# Changes to a minibinder for a winged helix-turn-helix regulator

A leucine near the target's N-terminus lies at the centre of this site, ringed by side chains from two binder helices. The target is a winged helix-turn-helix transcriptional regulator from Bacillota, and the binder is an 87-residue minibinder. Nothing here is measured: all structures and outcomes come from computer prediction.

Target sequence: MESMTATAGILKLLANPVRLCLLQKLLGEGELNVSQITSCMDVSQSAISQHLAKLRLNGIVEARKAGNQVFYACRRDDIRDIMAALFKEER

Starting binder: SSSSEQFRARIEIGRALKRSGVLTERQFTPFLEFVEAMESSSSEEVDALLLTFIIRRRRARRRGASEEDLEEIFRRFMERARRVASS

Backbone model:
């Protein structure tokens, strides 16, 4: 029950254009802080931080503190596969 | 819970799968009909089955699965999803 709920919750998280773009960047770049992400998106830094917090709370991304910065990464192979299916080709 | 958000999520993900080619035109029609029939439902099991289908289909394709194998993965997903919805 909890497993299916956690998995189903992923669908709602991924049905958001900002969160999809964040995940594409993290999967493509590996690890980024909020400033690096903000430089590539037409979205405020506070909105990006809120989306990252939501992804982190739901176990989709990880956060690593380095000095006064926080770096985010997506290291889940299931998320990588879903994102590839949504955005990379199928013939 | 908001069944409207689940419905929109299923529709948005389904359209992305059609655009990327994971769902063919022939597969998208029955998929969309099923999602519309489930509009007022907040079934989390159906959503989990959908995500599992996406992952299985992607991994099978990377392994070089035949078109017949990919069709079977879709068929099994739809059978399981319909069974859940009818119970």
């Amino acid at each position: 029950m909890e497993s299916m709920t956690a998995t189903a919750g992923i669908l709602k998280l991924l049905a958001n254009p900002v969160r999809l773009c964040l995940l594409q960047k993290l999967l493509g770049e590996g690890e980024l802080n909020v400033s690096q992400i903000t430089s590539c998106m037409d979205v405020s830094q506070s909105a990006i931080s809120q989306h990252l917090a939501k992804l982190r709370l739901n176990g989709i991304v990880e956060a690593r503190k380095a000095g006064n910065q926080v770096f985010y990464a997506c290291r889940r192979d299931d998320i990588r596969d879903i994102m590839a299916a949504l955005f990379k080709e199928e013939r | 819970s908001s069944s409207s958000e689940q419905f929109r999520a299923r529709i948005e993900i389904g359209r992305a799968l059609k655009r990327s080619g994971v769902l063919t035109e022939r597969q998208f029609t029955p998929f969309l009909e099923f999602v519309e029939a489930m509009e007022s439902s907040s079934s989390e099991e159906v959503d989990a089955l959908l995500l599992t289908f996406i992952i299985r289909r992607r991994r099978a394709r990377r392994r070089g699965a035949s078109e017949e194998d990919l069709e079977e993965i879709f068929r099994r997903f739809m059978e399981r999803a319909r069974r859940v919805a009818s119970s």

Binder helices 1 and 3 cover that leucine, target L11, and reach across to the target's C-terminal helix and tail. Each design is compared with the parent, the best binder up to that point.

## 1. F31H

Summary for F31H: a large predicted setback. Binder F31, in helix 2, has no lasting contact with the target, yet with histidine there the complex cannot be placed reliably. The phenylalanine may support the binder's own fold, a job less suited to a polar ring.

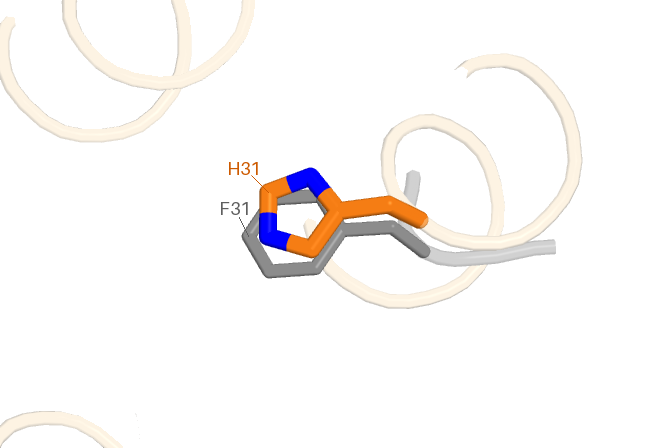
F31H, with no target residue near enough to draw; close-ups show old side chains in gray, new ones in orange and target residues in blue. Only one of the repeated predictions is pictured each time, with dashes for its possible hydrogen bonds; the text goes by what most predictions agree on, which may be fewer bonds.

## 2. Q6Y and A37Q

Q6Y with A37Q renders the binder less potent in the prediction. In helix 1, tyrosine rests against target K12 just as glutamine does. Position 37, in helix 2, stays off the interface. The contacts do not explain the loss, and neither change can be singled out.

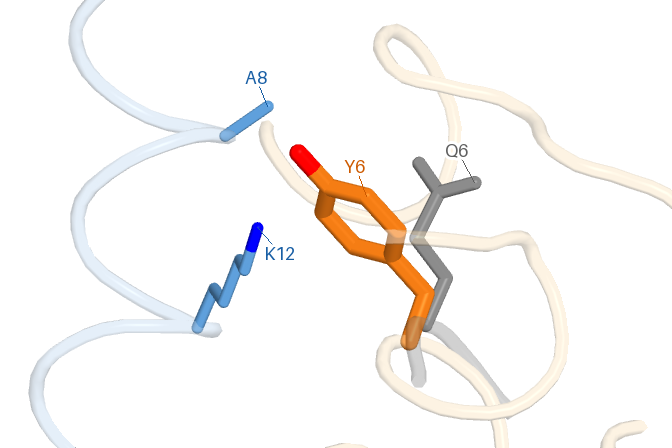
Q6Y with target A8 and K12.

## 3. S20N

In the S20N variant, predicted binding is about as strong as in the parent. Binder S20, at the end of helix 1, hydrogen-bonds to the target backbone at A85 and, through its own backbone, at E90. Asparagine keeps both bonds, adds one to target L86 and touches K88 and E89. Binder L17 and L50 lose their contacts with target leucines, which may offset the additions. Serine stays.

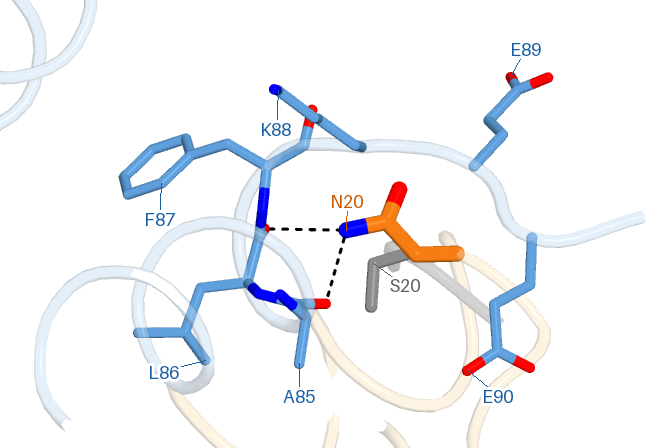
S20N with target residues A85 through E90.

## 4. Q6Y and E12M

Summary for Q6Y with E12M: a predicted setback. Binder Y6 leaves target K12 to hydrogen-bond with N16 and lie against P17 and V18. Also in helix 1, M12 reaches target C21, whereas E12 only grazes A15. Binder A9 loses target L11, and binder R59 loses its salt bridge to D81. The binder seems to shift, trading away its original contacts.

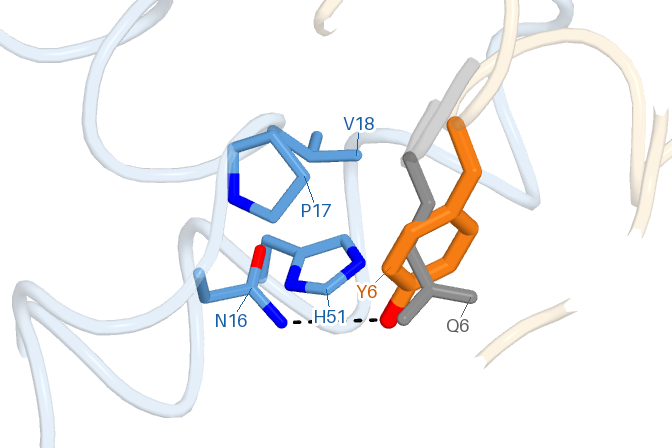
Q6Y with target N16, P17, V18 and H51, the old binder superposed on the new pose.

## 5. P30A

P30A renders the binder much less potent in the model. Neither residue at this helix 2 position holds a contact with the target, but the binder docks differently. Proline restricts the backbone, so it may help set the arrangement of the binding helices.

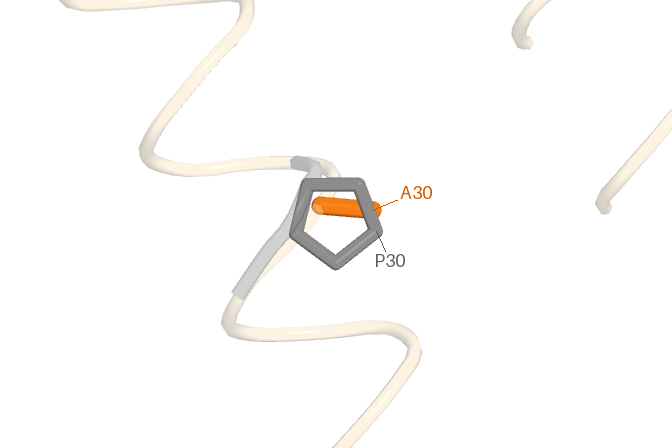
P30A, with the old binder superposed on the new pose and no target residue near enough to draw.

## 6. L50Y and I55T

In the L50Y and I55T variant, binding is predicted to be far weaker, with no dependable placement on the target. In the parent's helix 3, L50 meets target L11, and I55 meets target D78 and I82. A bulky tyrosine could crowd the first patch, while a small, polar threonine could leave the second poorly covered. Either or both may be responsible.

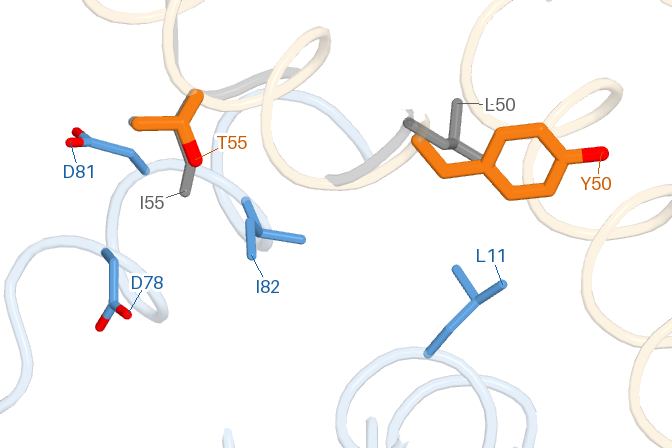
L50Y and I55T, superposed on the parent's pose, with target L11, D78, D81 and I82.

## 7. L17Y and G21R

Summary for L17Y with G21R: a large predicted setback, with the binding position left uncertain. In the parent, L17 of helix 1 makes a nonpolar contact with target L86, and G21 in the following loop skims target E90. Tyrosine may be too large, or the loop may need glycine's flexibility.

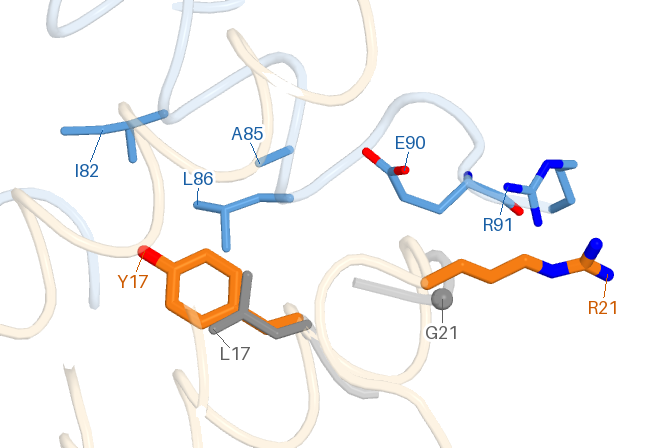
L17Y and G21R, superposed on the parent's pose, with target I82, A85, L86, E90 and R91.

## 8. E44R

E44R is predicted to render the binder less potent. Binder E44, early in helix 3, hydrogen-bonds to target T5 and lies against T5 and A8. Arginine keeps only the A8 contact. A long, positive side chain may fit poorly beside the start of the target's helix.

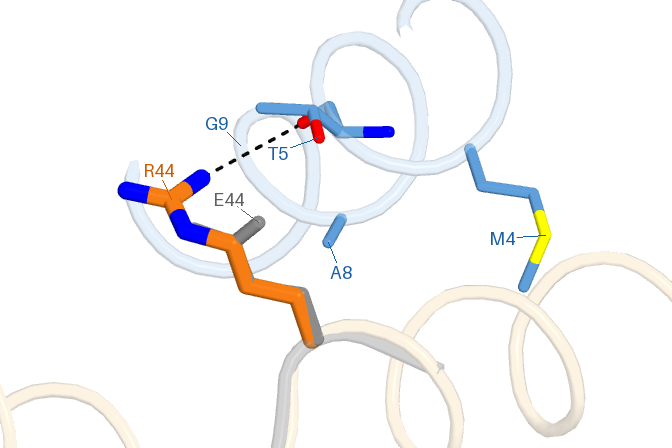
E44R with target M4, T5, A8 and G9.

## 9. E12M and T52R

In the E12M and T52R variant, predicted binding is stronger than in the parent. Where glutamate only grazes target A15, methionine lies across A15, N16 and P17, and binder I13 now reaches A15 too. In helix 3, R52 touches target M4, whereas threonine has no lasting contact.

A flexible, nonpolar methionine plausibly suits the alanine and proline surface. However, neither change is tested alone, and E12M also appears in the weaker design 4, paired with Q6Y. Both changes carry forward into the new parent.

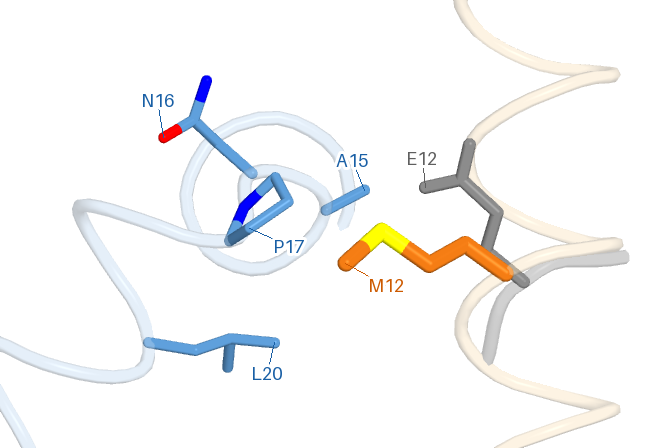
E12M with target A15, N16, P17 and L20.

## 10. L51V

Summary for L51V: a predicted improvement. Valine in helix 3 touches the same target residues as leucine: T7, I10 and L11. Elsewhere, binder V22 regains a contact with target E90, while binder Q6 loses K12 and binder R52 loses M4. The shorter side chain may let the helices seat more comfortably, though the contacts alone do not show why. This design becomes the parent.

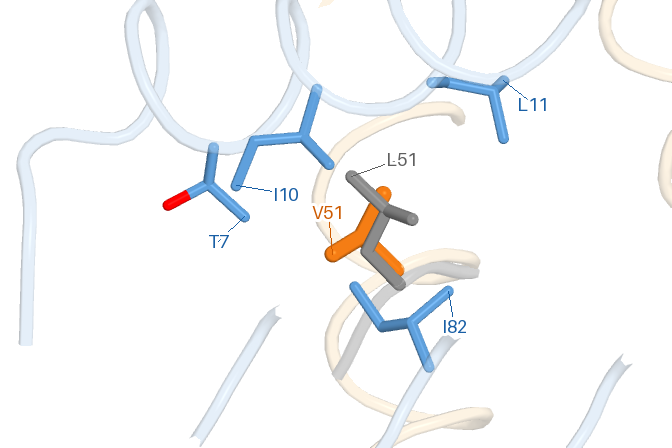
L51V with target T7, I10, L11 and I82.

## 11. S20Y and A48Y

S20Y with A48Y renders the binder far less potent in the prediction. Binder Y20 touches target L86 and F87 but lacks serine's hydrogen bonds to A85 and E90. In helix 3, Y48 meets target M4 and T7, whereas alanine sits against T7 and A8. Binder V51 also loses target I10. One or both rings may prop the surfaces apart.

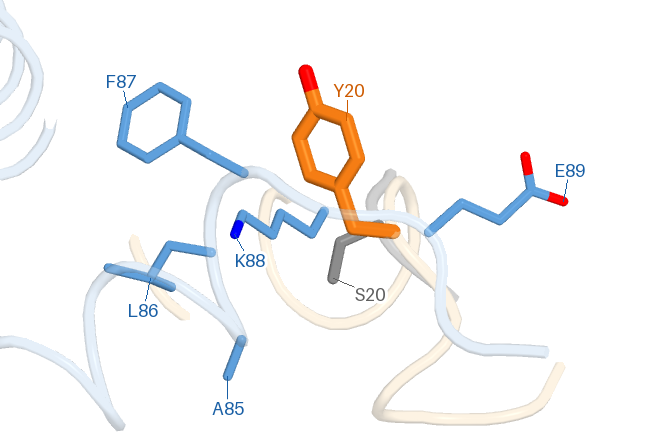
S20Y with target residues A85 through E89.

## 12. S20N and R61K

In the S20N and R61K variant, modelled binding roughly matches the parent's. Binder N20 hydrogen-bonds to the target backbone at L86, rather than at A85 and E90, and touches F87 and K88. Late in helix 3, lysine gives up arginine's hydrogen bond to the backbone of target R91 and only brushes the tail. These polar contacts appear adaptable. The parent is kept.

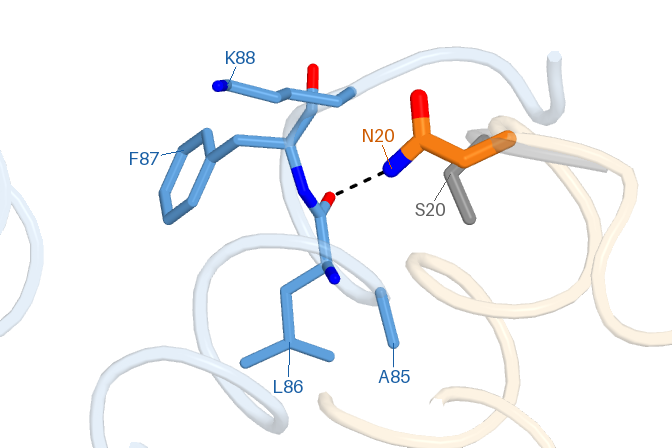
S20N with target A85, L86, F87 and K88.

## 13. S20A and E45L

Summary for S20A with E45L: a neutral result in the model. Binder A20 keeps the contact with target L86 but neither hydrogen bond. In helix 3, leucine touches target M4 just as glutamate does. Unless the two changes offset each other, the bonds at position 20 are dispensable and a greasier partner for M4 adds little. Neither change is retained.

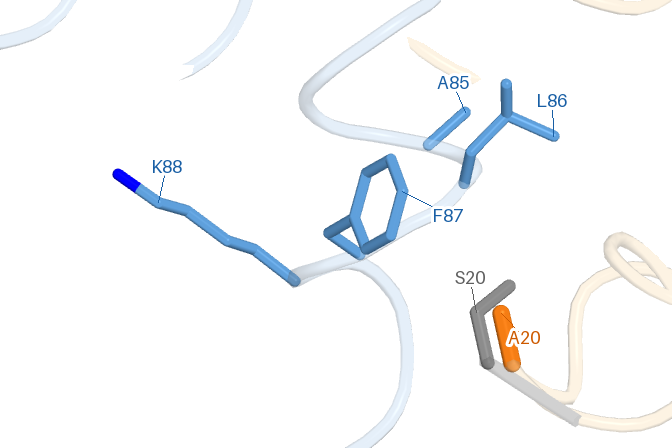
S20A with target A85, L86, F87 and K88.

## 14. D47A and R82E

D47A with R82E is predicted to render the binder less potent. Binder D47, in helix 3, lies against target A8 and L11, but alanine reaches only A8. Position 82, in helix 4, is off the interface. Reduced cover over L11 is a plausible cause, although the charge reversal could also affect the binder's fold.

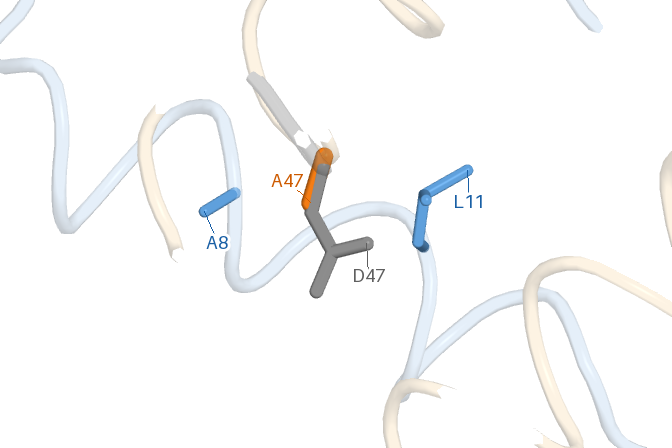
D47A with target A8 and L11.

## 15. R61Q

In the R61Q variant, predicted binding is about level with the parent's. Glutamine only grazes target R91, losing arginine's hydrogen bond to its backbone. The backbone bond between binder S20 and target E90 also disappears. As in design 12, this grip on the target's tail seems to matter little. Arginine stays.

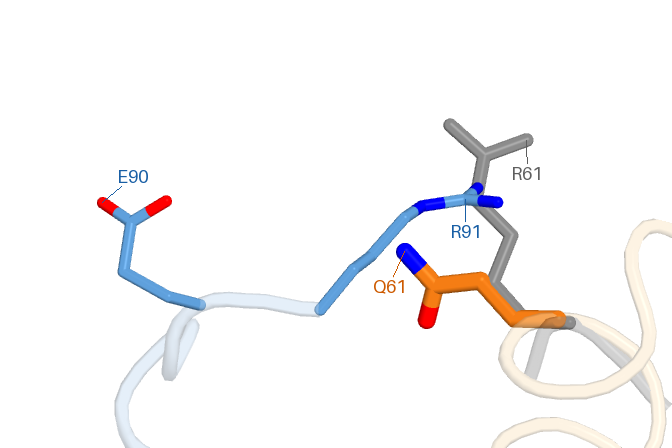
R61Q with target E90 and R91.

## 16. D47E

Summary for D47E: a predicted setback. Glutamate keeps the charge and the contact with target A8 but, like alanine, loses L11. Binder A48 also loses target A8, and binder A9 loses K12, despite a new salt bridge from binder E5 to K12. Aspartate's size and shape therefore seem to count, since charge alone is not enough.

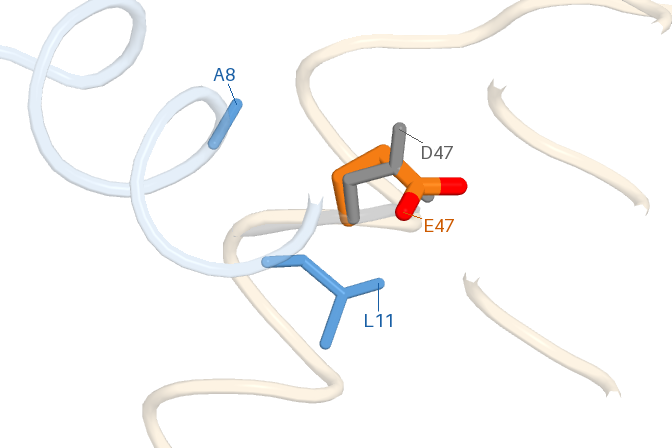
D47E with target A8 and L11.

## 17. E44P

E44P renders the binder neither more nor less potent in the prediction. Proline loses the hydrogen bond to target T5 and only skims M4 and A8. That bond thus looks dispensable, and the penalty for E44R more likely reflects arginine's bulk or charge. Proline is often tolerated near the start of a helix. The parent is unchanged.

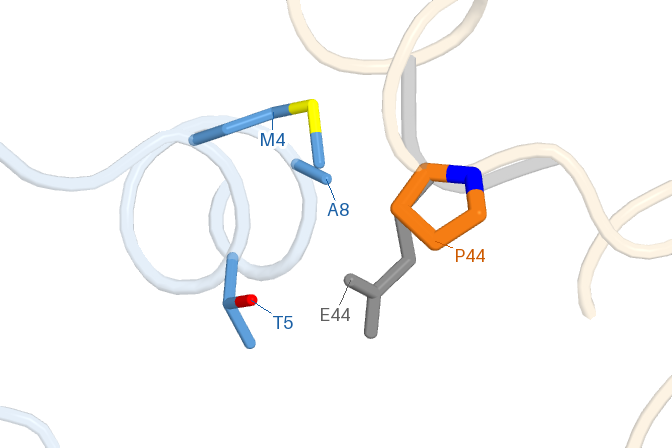
E44P with target M4, T5 and A8.

## 18. S20W

In the S20W variant, predicted binding is far weaker than in the parent. Tryptophan hydrogen-bonds to the backbone of target L86 and touches L86, F87 and K88, much as asparagine does in design 12. However, binder I13 loses target A15, and binder V22 loses E90. With alanine and asparagine tolerated, bulk is the likely problem, which also fits the tyrosine result.

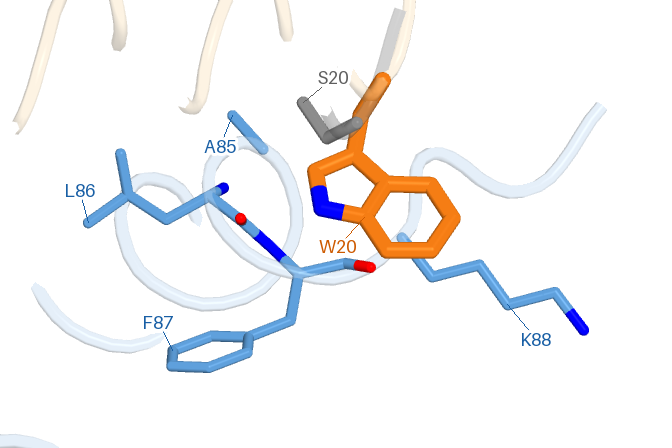
S20W with target A85, L86, F87 and K88.

## 19. A9R and L50W

Summary for A9R with L50W: a large predicted setback. Binder A9, in helix 1, fits against target L11 and K12. Arginine leaves L11, touches A15 and brings its positive charge close to K12, which loses its contact with binder E5. Binder W50 still meets target L11. Charge repulsion and crowding are both plausible, and their effects cannot be separated here.

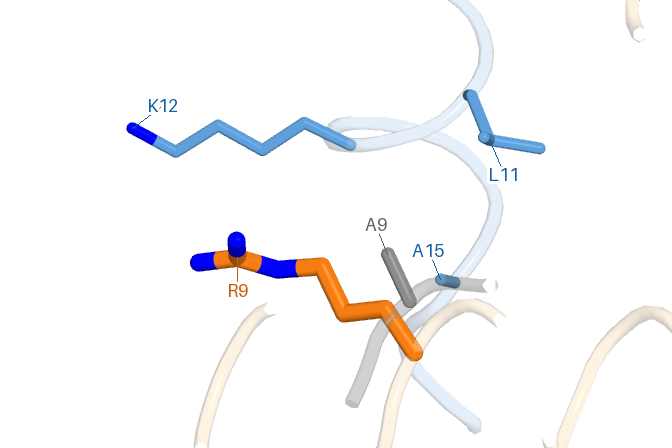
A9R with target L11, K12 and A15.

## The final design

The best binder is design 10, carrying E12M, L51V and T52R. It is predicted to bind far better than the starting binder, and its interface is modelled with confidence.

Final binder: SSSSEQFRARIMIGRALKRSGVLTERQFTPFLEFVEAMESSSSEEVDALLVRFIIRRRRARRRGASEEDLEEIFRRFMERARRVASS

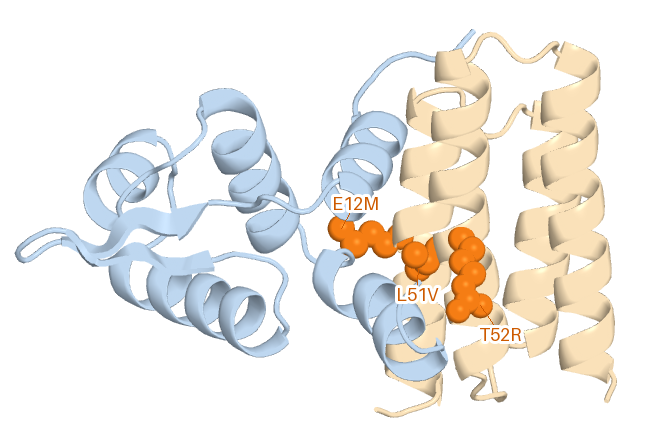
The final complex, with the target in pale blue, the binder in pale orange and side chains that differ from the start as orange spheres.

## What the predictions favor

The predictions favor a close, largely nonpolar fit around target L11, supplied by binder A9, I13, D47, L50 and V51. Valine does better than leucine at 51, and aspartate better than glutamate at 47. Binder M12 extends the patch over target A15 to P17, though its benefit is seen only together with R52.

On the target's C-terminal helix, binder I13 and L17 cover L86, and binder I54 and I55 cover I82. Binder R59 and R62 pair with target D81, and R57 with E90, although these arginines are never varied. Position 20 needs a small or modest side chain, with serine, alanine and asparagine all tolerated. The hydrogen bonds from binder positions 20, 44 and 61 appear optional.

The predictions argue against tryptophan at 20 and arginine at 44. Paired changes also cast doubt on large aromatics at 6, 17, 48 and 50, and on positive charge beside target K12. Binder P30 and F31 are best left alone, since changing either is predicted to be very costly even though neither holds a contact with the target.